Scientist: The target is the small acid-soluble spore protein SspI from Cohnella: MKSTMSLREAIIYRVKDNSRDELREVIQDSVGNAEVLLPGLGVLFEMIWTHSPDEDRERMVKVLYEQIHKDDSAKSI

The starting nanobody, numbered sequentially along its chain, is: QVQLQESGGGLVQAGGSLTLSCAVSGLTSDNYAIGWFRQAPGKEREFVAAIRLNRGRTYYTDSVKGRFTISRDNAKNTVFLQMNSLKPEDTAVYYCAALAPGPLGSVRRPENYDYWGQGTQVTVSS

Modelled complex:
């Protein structure tokens, strides 16, 4: 009998038994791939963010900001 | 439809080598992974090796690292498993399988693979 799961539930179920190495691999395999794969990364990022301390969150935001503005930084410097 | 056909199985002495081939047809993109799994009698199907077709990234179970090499033929949609330094514990039916693109699908998990070949027997004698 099929049950309806939310996207979050489906993604968590798919990775729940993955080892640390498998989690690293599925993230790496999703990077730069088809756009349909991005919601899975989104669910994982939400879990990471929610369970990270403030200093880790700030580090993640810094990396993101620098990547979004890397063309601006190159032009300014 | 995705179809897979293994070949190259057989009987080989311990320490010997064997090359398995998986002819793949029906792929709709280069975003698939092709994996090799094996199953000994009374055991669960276990991951051996996989390759992602779009970037050529390869994956191996620990017990075959340094002995087995997975590769692909650019021209023919054929994936190979070169097996060197074979041991009796490598004896199994070897299956190739295709993992369709999907979110967060580990190449190591047989339940993530949608298409399977019929298998080829590899027997390593002592």

All structures and binding outcomes here are computed rather than measured.

The first round is L104E, in CDR3, where Leu104 rests against the target's Val15, Val26, Gly40 and Leu44. Does the binder bind more or less avidly?

Colleague: Less avidly, the predictions say, with no reliable pose. Burying a charge in that hydrophobic patch is probably costly.

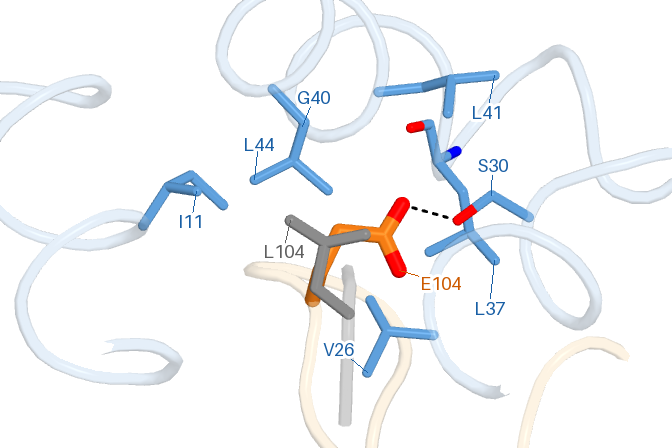
L104E near the target's Val26, Gly40 and Leu44, with the old side chain gray, the new one orange and target residues blue. Dashes in these pictures mark polar contacts in a single prediction; only those that persist from model to model count as bonds in the text.

Scientist: Next is N54R/R108H. Asn54 in CDR2 grazes the target's Asn33, while Arg108 in CDR3 lies against its Glu22 and salt-bridges its Glu25. Your verdict?

Colleague: Unfavourable; predicted binding drops and the pose is uncertain. Shorter, mostly neutral histidine may lose the salt bridge, though either mutation could be responsible.

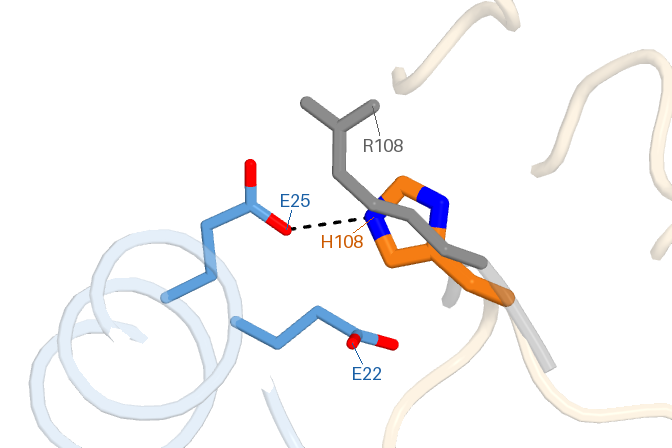
R108H beside the target's Glu22 and Glu25.

Scientist: Would R52P/R109Y hold on more firmly? Arg52 in CDR2 pairs with the target's Asp29. Arg109 in CDR3 pairs with its Glu22 and hydrogen-bonds to its Asp17 backbone.

Colleague: No, less firmly in the prediction, with no dependable pose. Two charges facing acidic residues go at once, and proline might also distort CDR2.

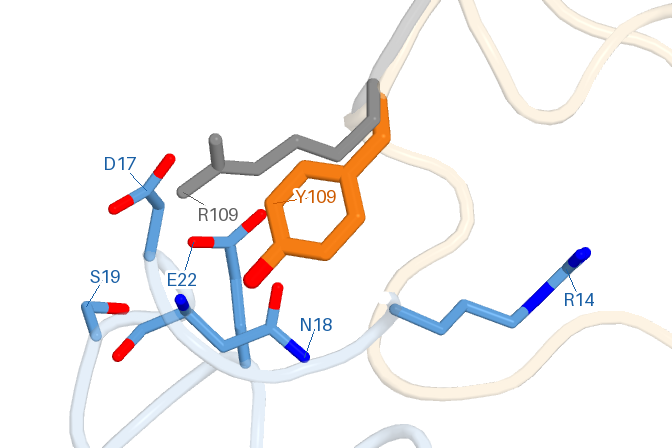
R109Y, laid onto the earlier design's pose, near the target's Asp17 and Glu22.

Scientist: Ser106 in CDR3 hydrogen-bonds to the target's Glu22. After S106T, is binding stronger or weaker?

Colleague: Predicted to be weaker, and the binder can't be placed with confidence. Threonine keeps the hydroxyl, so its extra methyl may crowd the site.

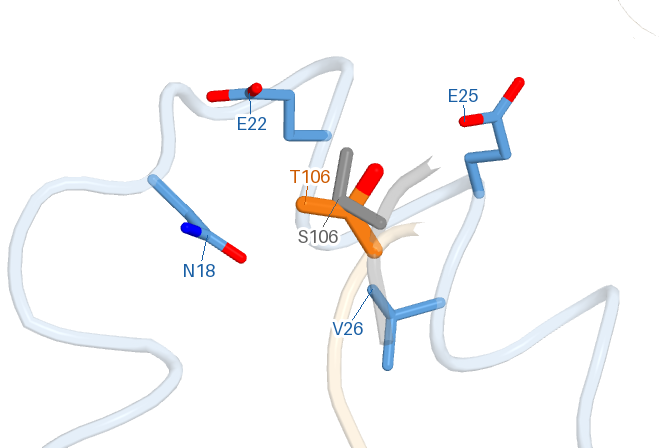
S106T near the target's Glu22, Glu25 and Val26.

Scientist: How do you judge R108V, replacing the arginine that pairs with the target's Glu25?

Colleague: Unfavourably; computed binding falls, without a trustworthy pose. Valine has neither arginine's reach nor its charge, which this acidic spot seems to need.

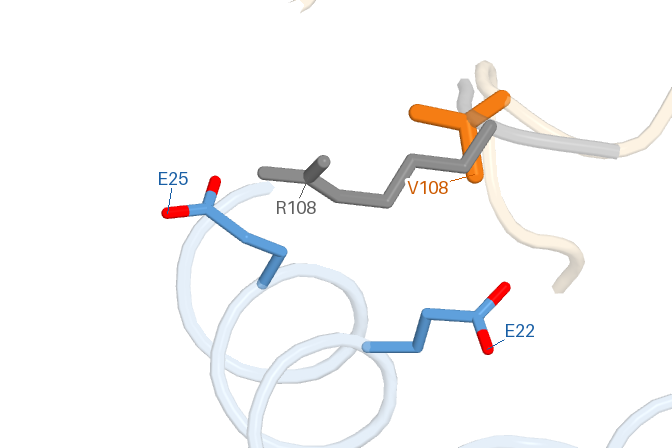
R108V facing the target's Glu22 and Glu25.

Scientist: Asn31 in CDR1 only brushes the target's Asn33 and Ala34. Would N31D tighten the grip?

Colleague: No, the predicted grip is about the same. Aspartate brushes the same residues, presumably too lightly for its charge to matter. The starting design remains the best so far.

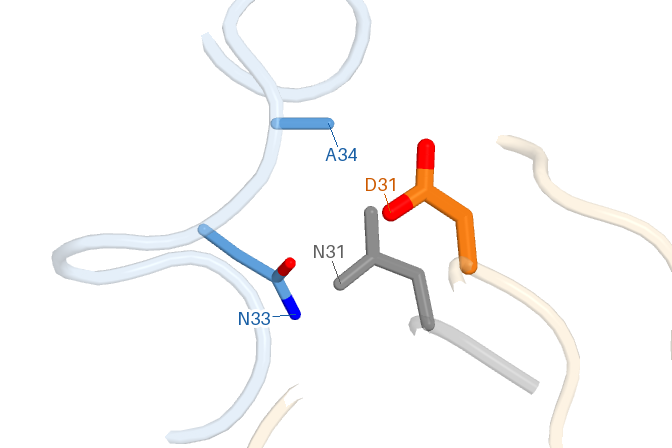
N31D beside the target's Asn33 and Ala34.

Scientist: In R55G/P103M, Arg55 of CDR2 hydrogen-bonds to the target's Val31 backbone, and the backbone of Pro103 in CDR3 bonds to its Arg14. More avid or less?

Colleague: More avid, by prediction, so both mutations are carried forward. Gly55 makes no lasting contact, but Met103 keeps the backbone bond and nestles against the target's Ala10, Ile11 and Arg14. The binder's Arg57 also gains a salt bridge to the target's Asp29. Methionine's flexible, nonpolar chain plausibly suits that helix face, but the mutations' contributions can't be separated.

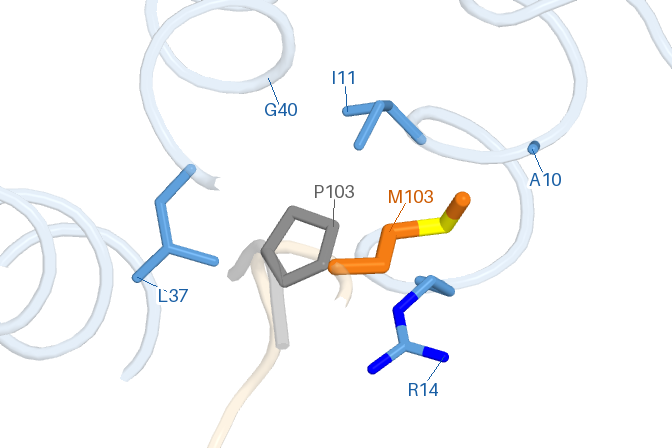
P103M near the target's Ala10, Ile11 and Arg14.

Scientist: What about R57Y/L104Y? Arg57 in CDR2 makes that new salt bridge. Leu104 now sits against the target's Val26, Gly40, Leu41 and Leu44, with a backbone bond to its Arg14.

Colleague: Very unfavourable; predicted binding falls sharply, and no reliable pose emerges. Tyrosine may be too bulky for leucine's pocket and can't replace arginine's charge, so either could hurt.

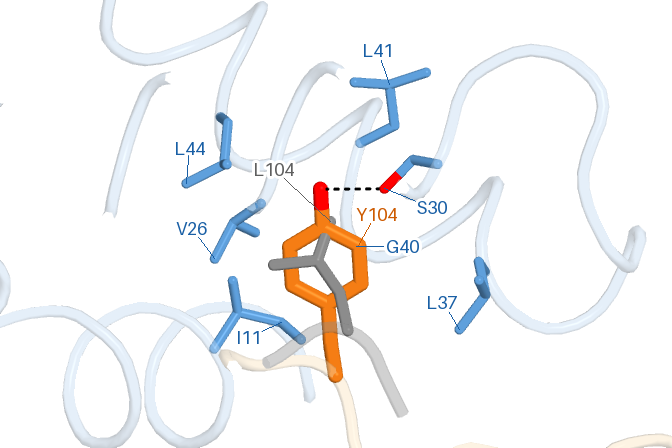
L104Y among the target's Val26, Gly40, Leu41 and Leu44.

Scientist: Would Y59S/R109L hold more firmly? Tyr59 in CDR2 lies on the target's Glu25 and Asp29, hydrogen-bonding to the latter. Arg109 still engages its Asp17 and Glu22.

Colleague: No, far less firmly, as modelled, with the pose in doubt. Leucine offers no polar group to those acidic residues, which may matter, but the tyrosine's ring disappears too.

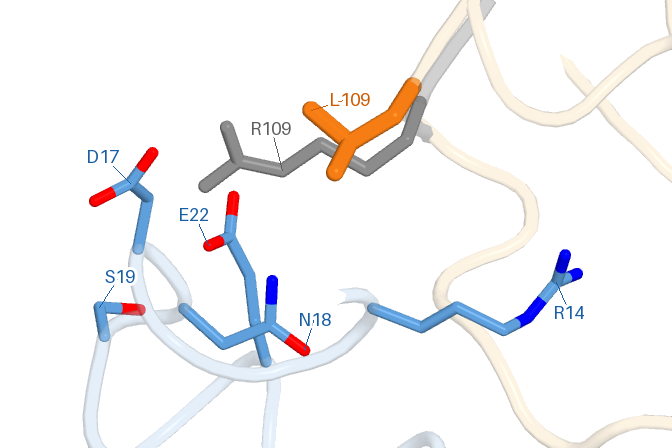
R109L near the target's Asp17 and Glu22.

Scientist: Ser106 touches and hydrogen-bonds to the target's Glu22. Does S106H raise or lower affinity?

Colleague: It lowers predicted affinity. His106 contacts the target's Glu22, Glu25 and Val26, and its hydrogen bond goes to Glu25 instead. The binder's Leu104 also reaches the target's Ile11. Broader contact doesn't pay here, perhaps because serine's small size fits better.

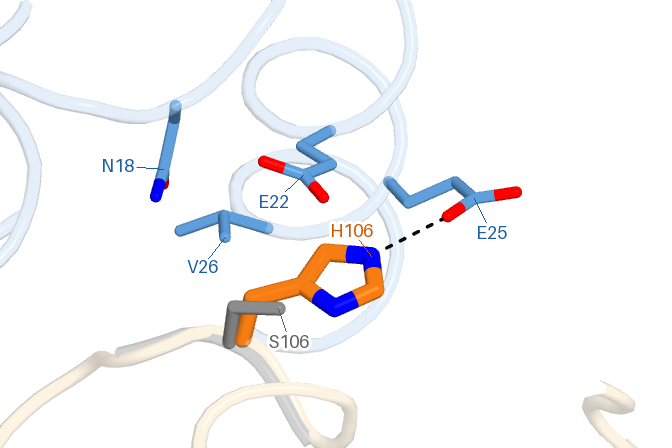
S106H near the target's Glu22, Glu25 and Val26.

Scientist: Your verdict on Y59R/R108K? Tyr59 contacts the target's Glu25 and Asp29, and Arg108 salt-bridges that same Glu25.

Colleague: Unfavourable; modelled binding goes down. Lys108 keeps the bridge, while Arg59 touches the target's Glu25, hydrogen-bonds to its Gln28 and pairs with its Asp29. However, the binder's Met103 loses its backbone bond to the target's Arg14, and Ser106 sits less snugly, so CDR3 may be slightly displaced.

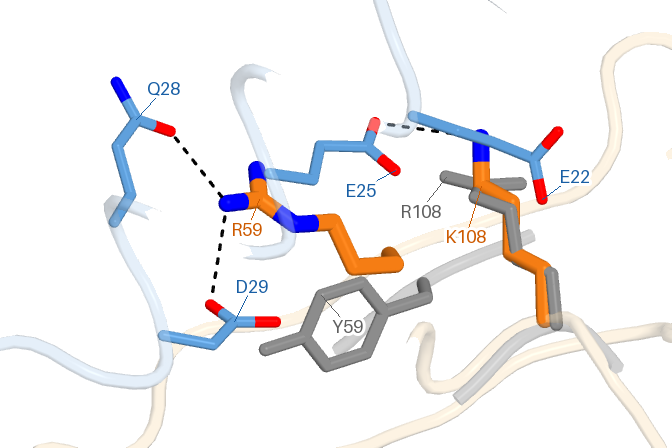
Y59R/R108K near the target's Glu22, Glu25, Gln28 and Asp29.

Scientist: Would S106W, replacing the serine bonded to the target's Glu22, give a firmer hold?

Colleague: No, a much weaker one is predicted, with no convincing pose. As with threonine and histidine, added bulk is the likely problem.

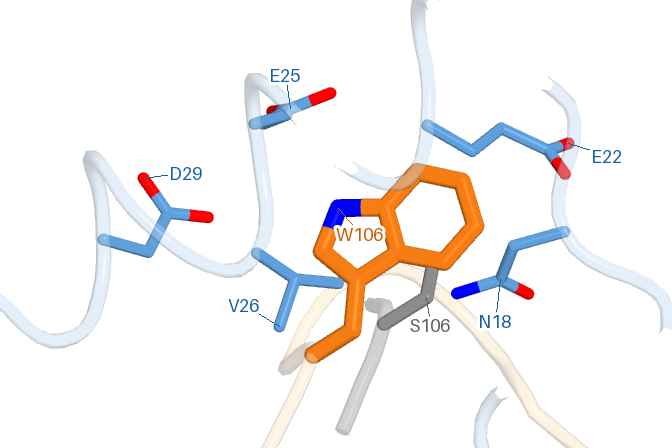
S106W near the target's Glu22, Glu25 and Val26.

Scientist: Gly102 in CDR3 scarcely meets the target's Val36 and Leu37. After G102H, is binding more or less avid?

Colleague: More avid, the predictions suggest, making this the best design so far. His102 only skims those residues and the target's Arg14. The binder's Leu104 gains contact with the target's Ile11, while Ser106 rests less closely on its Glu22. These contacts don't really explain the gain; replacing glycine might steady the loop.

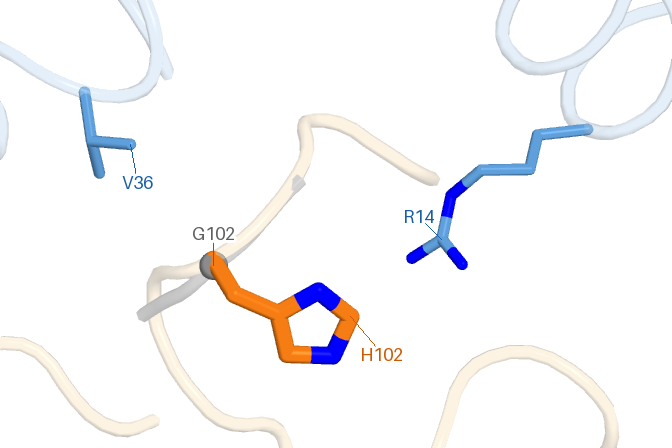
G102H beside the target's Arg14 and Val36.

Scientist: How does R109Y fare alone? Arg109 lies on the target's Asp17, bonds to its backbone and salt-bridges Glu22.

Colleague: Neutral; predicted binding is flat, so arginine stays. Tyr109 keeps the backbone bond, contacts the target's Asp17, Asn18 and Glu22, and hydrogen-bonds to Glu22, which loses its bond to the binder's Ser106. A large polar side chain apparently suffices. That casts suspicion on R52P in the earlier pairing, though the background differs.

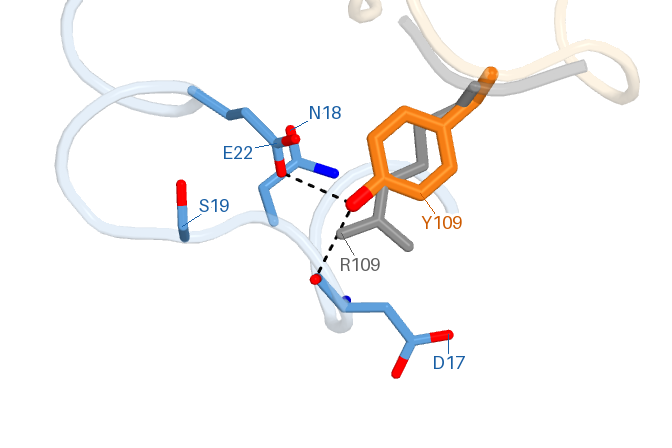
R109Y near the target's Asp17, Asn18 and Glu22.

Scientist: Would L104V/N112A grip more firmly? Leu104 contacts the target's Ile11, Val26, Gly40, Leu41 and Leu44, and Asn112 in CDR3 leans on its Arg14.

Colleague: No, less firmly, by prediction. Val104 keeps the backbone bond to the target's Arg14 and still meets Ile11 and Gly40, but loses the rest. Ala112 hardly reaches that arginine. Both side chains may simply be too short.

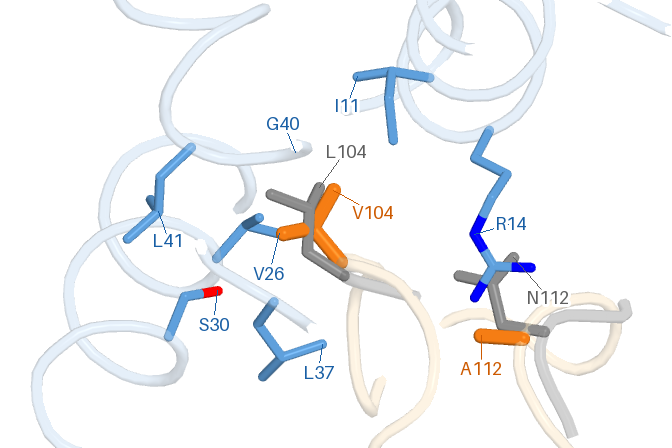
L104V/N112A near the target's Ile11, Arg14, Val26 and Gly40.

Scientist: Now S106Q/R108K. Ser106 hydrogen-bonds to the target's Glu22, and Arg108 touches that glutamate while pairing with Glu25. Stronger or weaker?

Colleague: Much weaker in the prediction, with no secure pose. Lysine kept the salt bridge earlier and every larger residue at 106 has fared worse, so I suspect glutamine, without ruling lysine out.

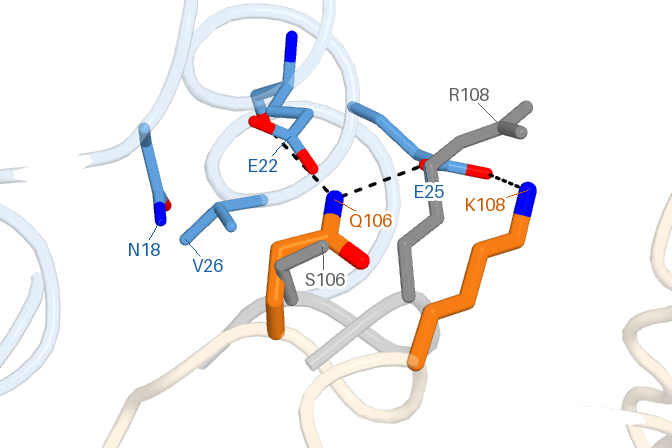
S106Q/R108K near the target's Glu22 and Glu25.

Scientist: What is the verdict on Y59S alone, replacing the tyrosine that lies across the target's Glu25 and Asp29?

Colleague: Favourable; predicted binding rises, and this becomes the best design so far. Ser59 hydrogen-bonds to the target's Glu25, which also gains a salt bridge from the binder's Arg52. The binder's Asn31 and Pro101 settle against the target's Asn33 and Ala34, respectively. Removing the ring may let the surfaces close up. It also suggests R109L was the trouble in Y59S/R109L, albeit on another background.

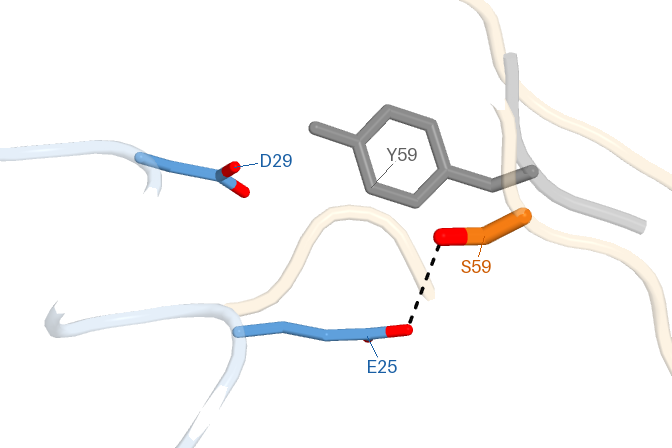
Y59S beside the target's Glu25 and Asp29.

Scientist: Would S59H/N112L hold on more firmly? Ser59 bonds to the target's Glu25, and Asn112 rests on its Arg14.

Colleague: No, less firmly, as computed. Leu112 still rests on that arginine. His59 lies against the target's Glu25 and hydrogen-bonds to its Asp29, much as tyrosine did, and the binder's Arg52 loses its bridge to Glu25. A ring may obstruct that pairing, though leucine could contribute to the loss.

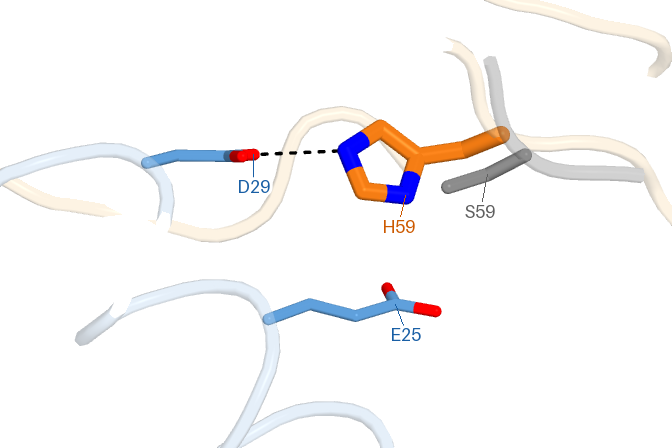
S59H beside the target's Glu25 and Asp29.

Scientist: Which design is best overall?

Colleague: The one carrying R55G/Y59S/G102H/P103M. It is predicted to bind far better than the start, with moderate confidence in its interface. Its sequence is: QVQLQESGGGLVQAGGSLTLSCAVSGLTSDNYAIGWFRQAPGKEREFVAAIRLNGGRTSYTDSVKGRFTISRDNAKNTVFLQMNSLKPEDTAVYYCAALAPHMLGSVRRPENYDYWGQGTQVTVSS

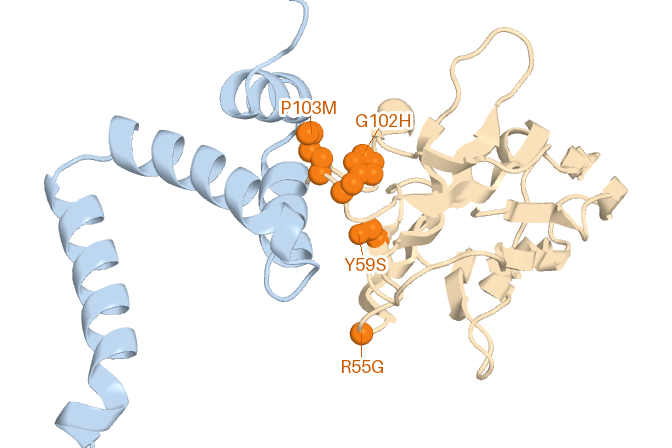
The final complex, with the target pale blue, the binder pale orange and side chains differing from the start as orange spheres.

Scientist: So what does this target want from a binder?

Colleague: The predictions favor a hydrophobic anchor beside a set of polar contacts. The binder's Leu104 fits among the target's Ile11, Val26, Gly40 and Leu44, with Met103 alongside on Ala10, Ile11 and Arg14. Designs with a charged, aromatic or shorter residue at 104 fare worse, though only glutamate appears alone.

For the target's acidic Glu22, Glu25 and Asp29, they favor arginines at binder positions 52, 57 and 108. Position 109 takes arginine or tyrosine, both able to hydrogen-bond to the target's Asp17 backbone and Glu22. Serine is preferred at 59 and 106, and histidine over glycine at 102, for reasons that remain unclear.

They argue against enlarging Ser106, removing the charge at 108, or putting a purely hydrophobic residue at 109. Extra contacts from a bigger side chain are no guarantee of better predicted binding.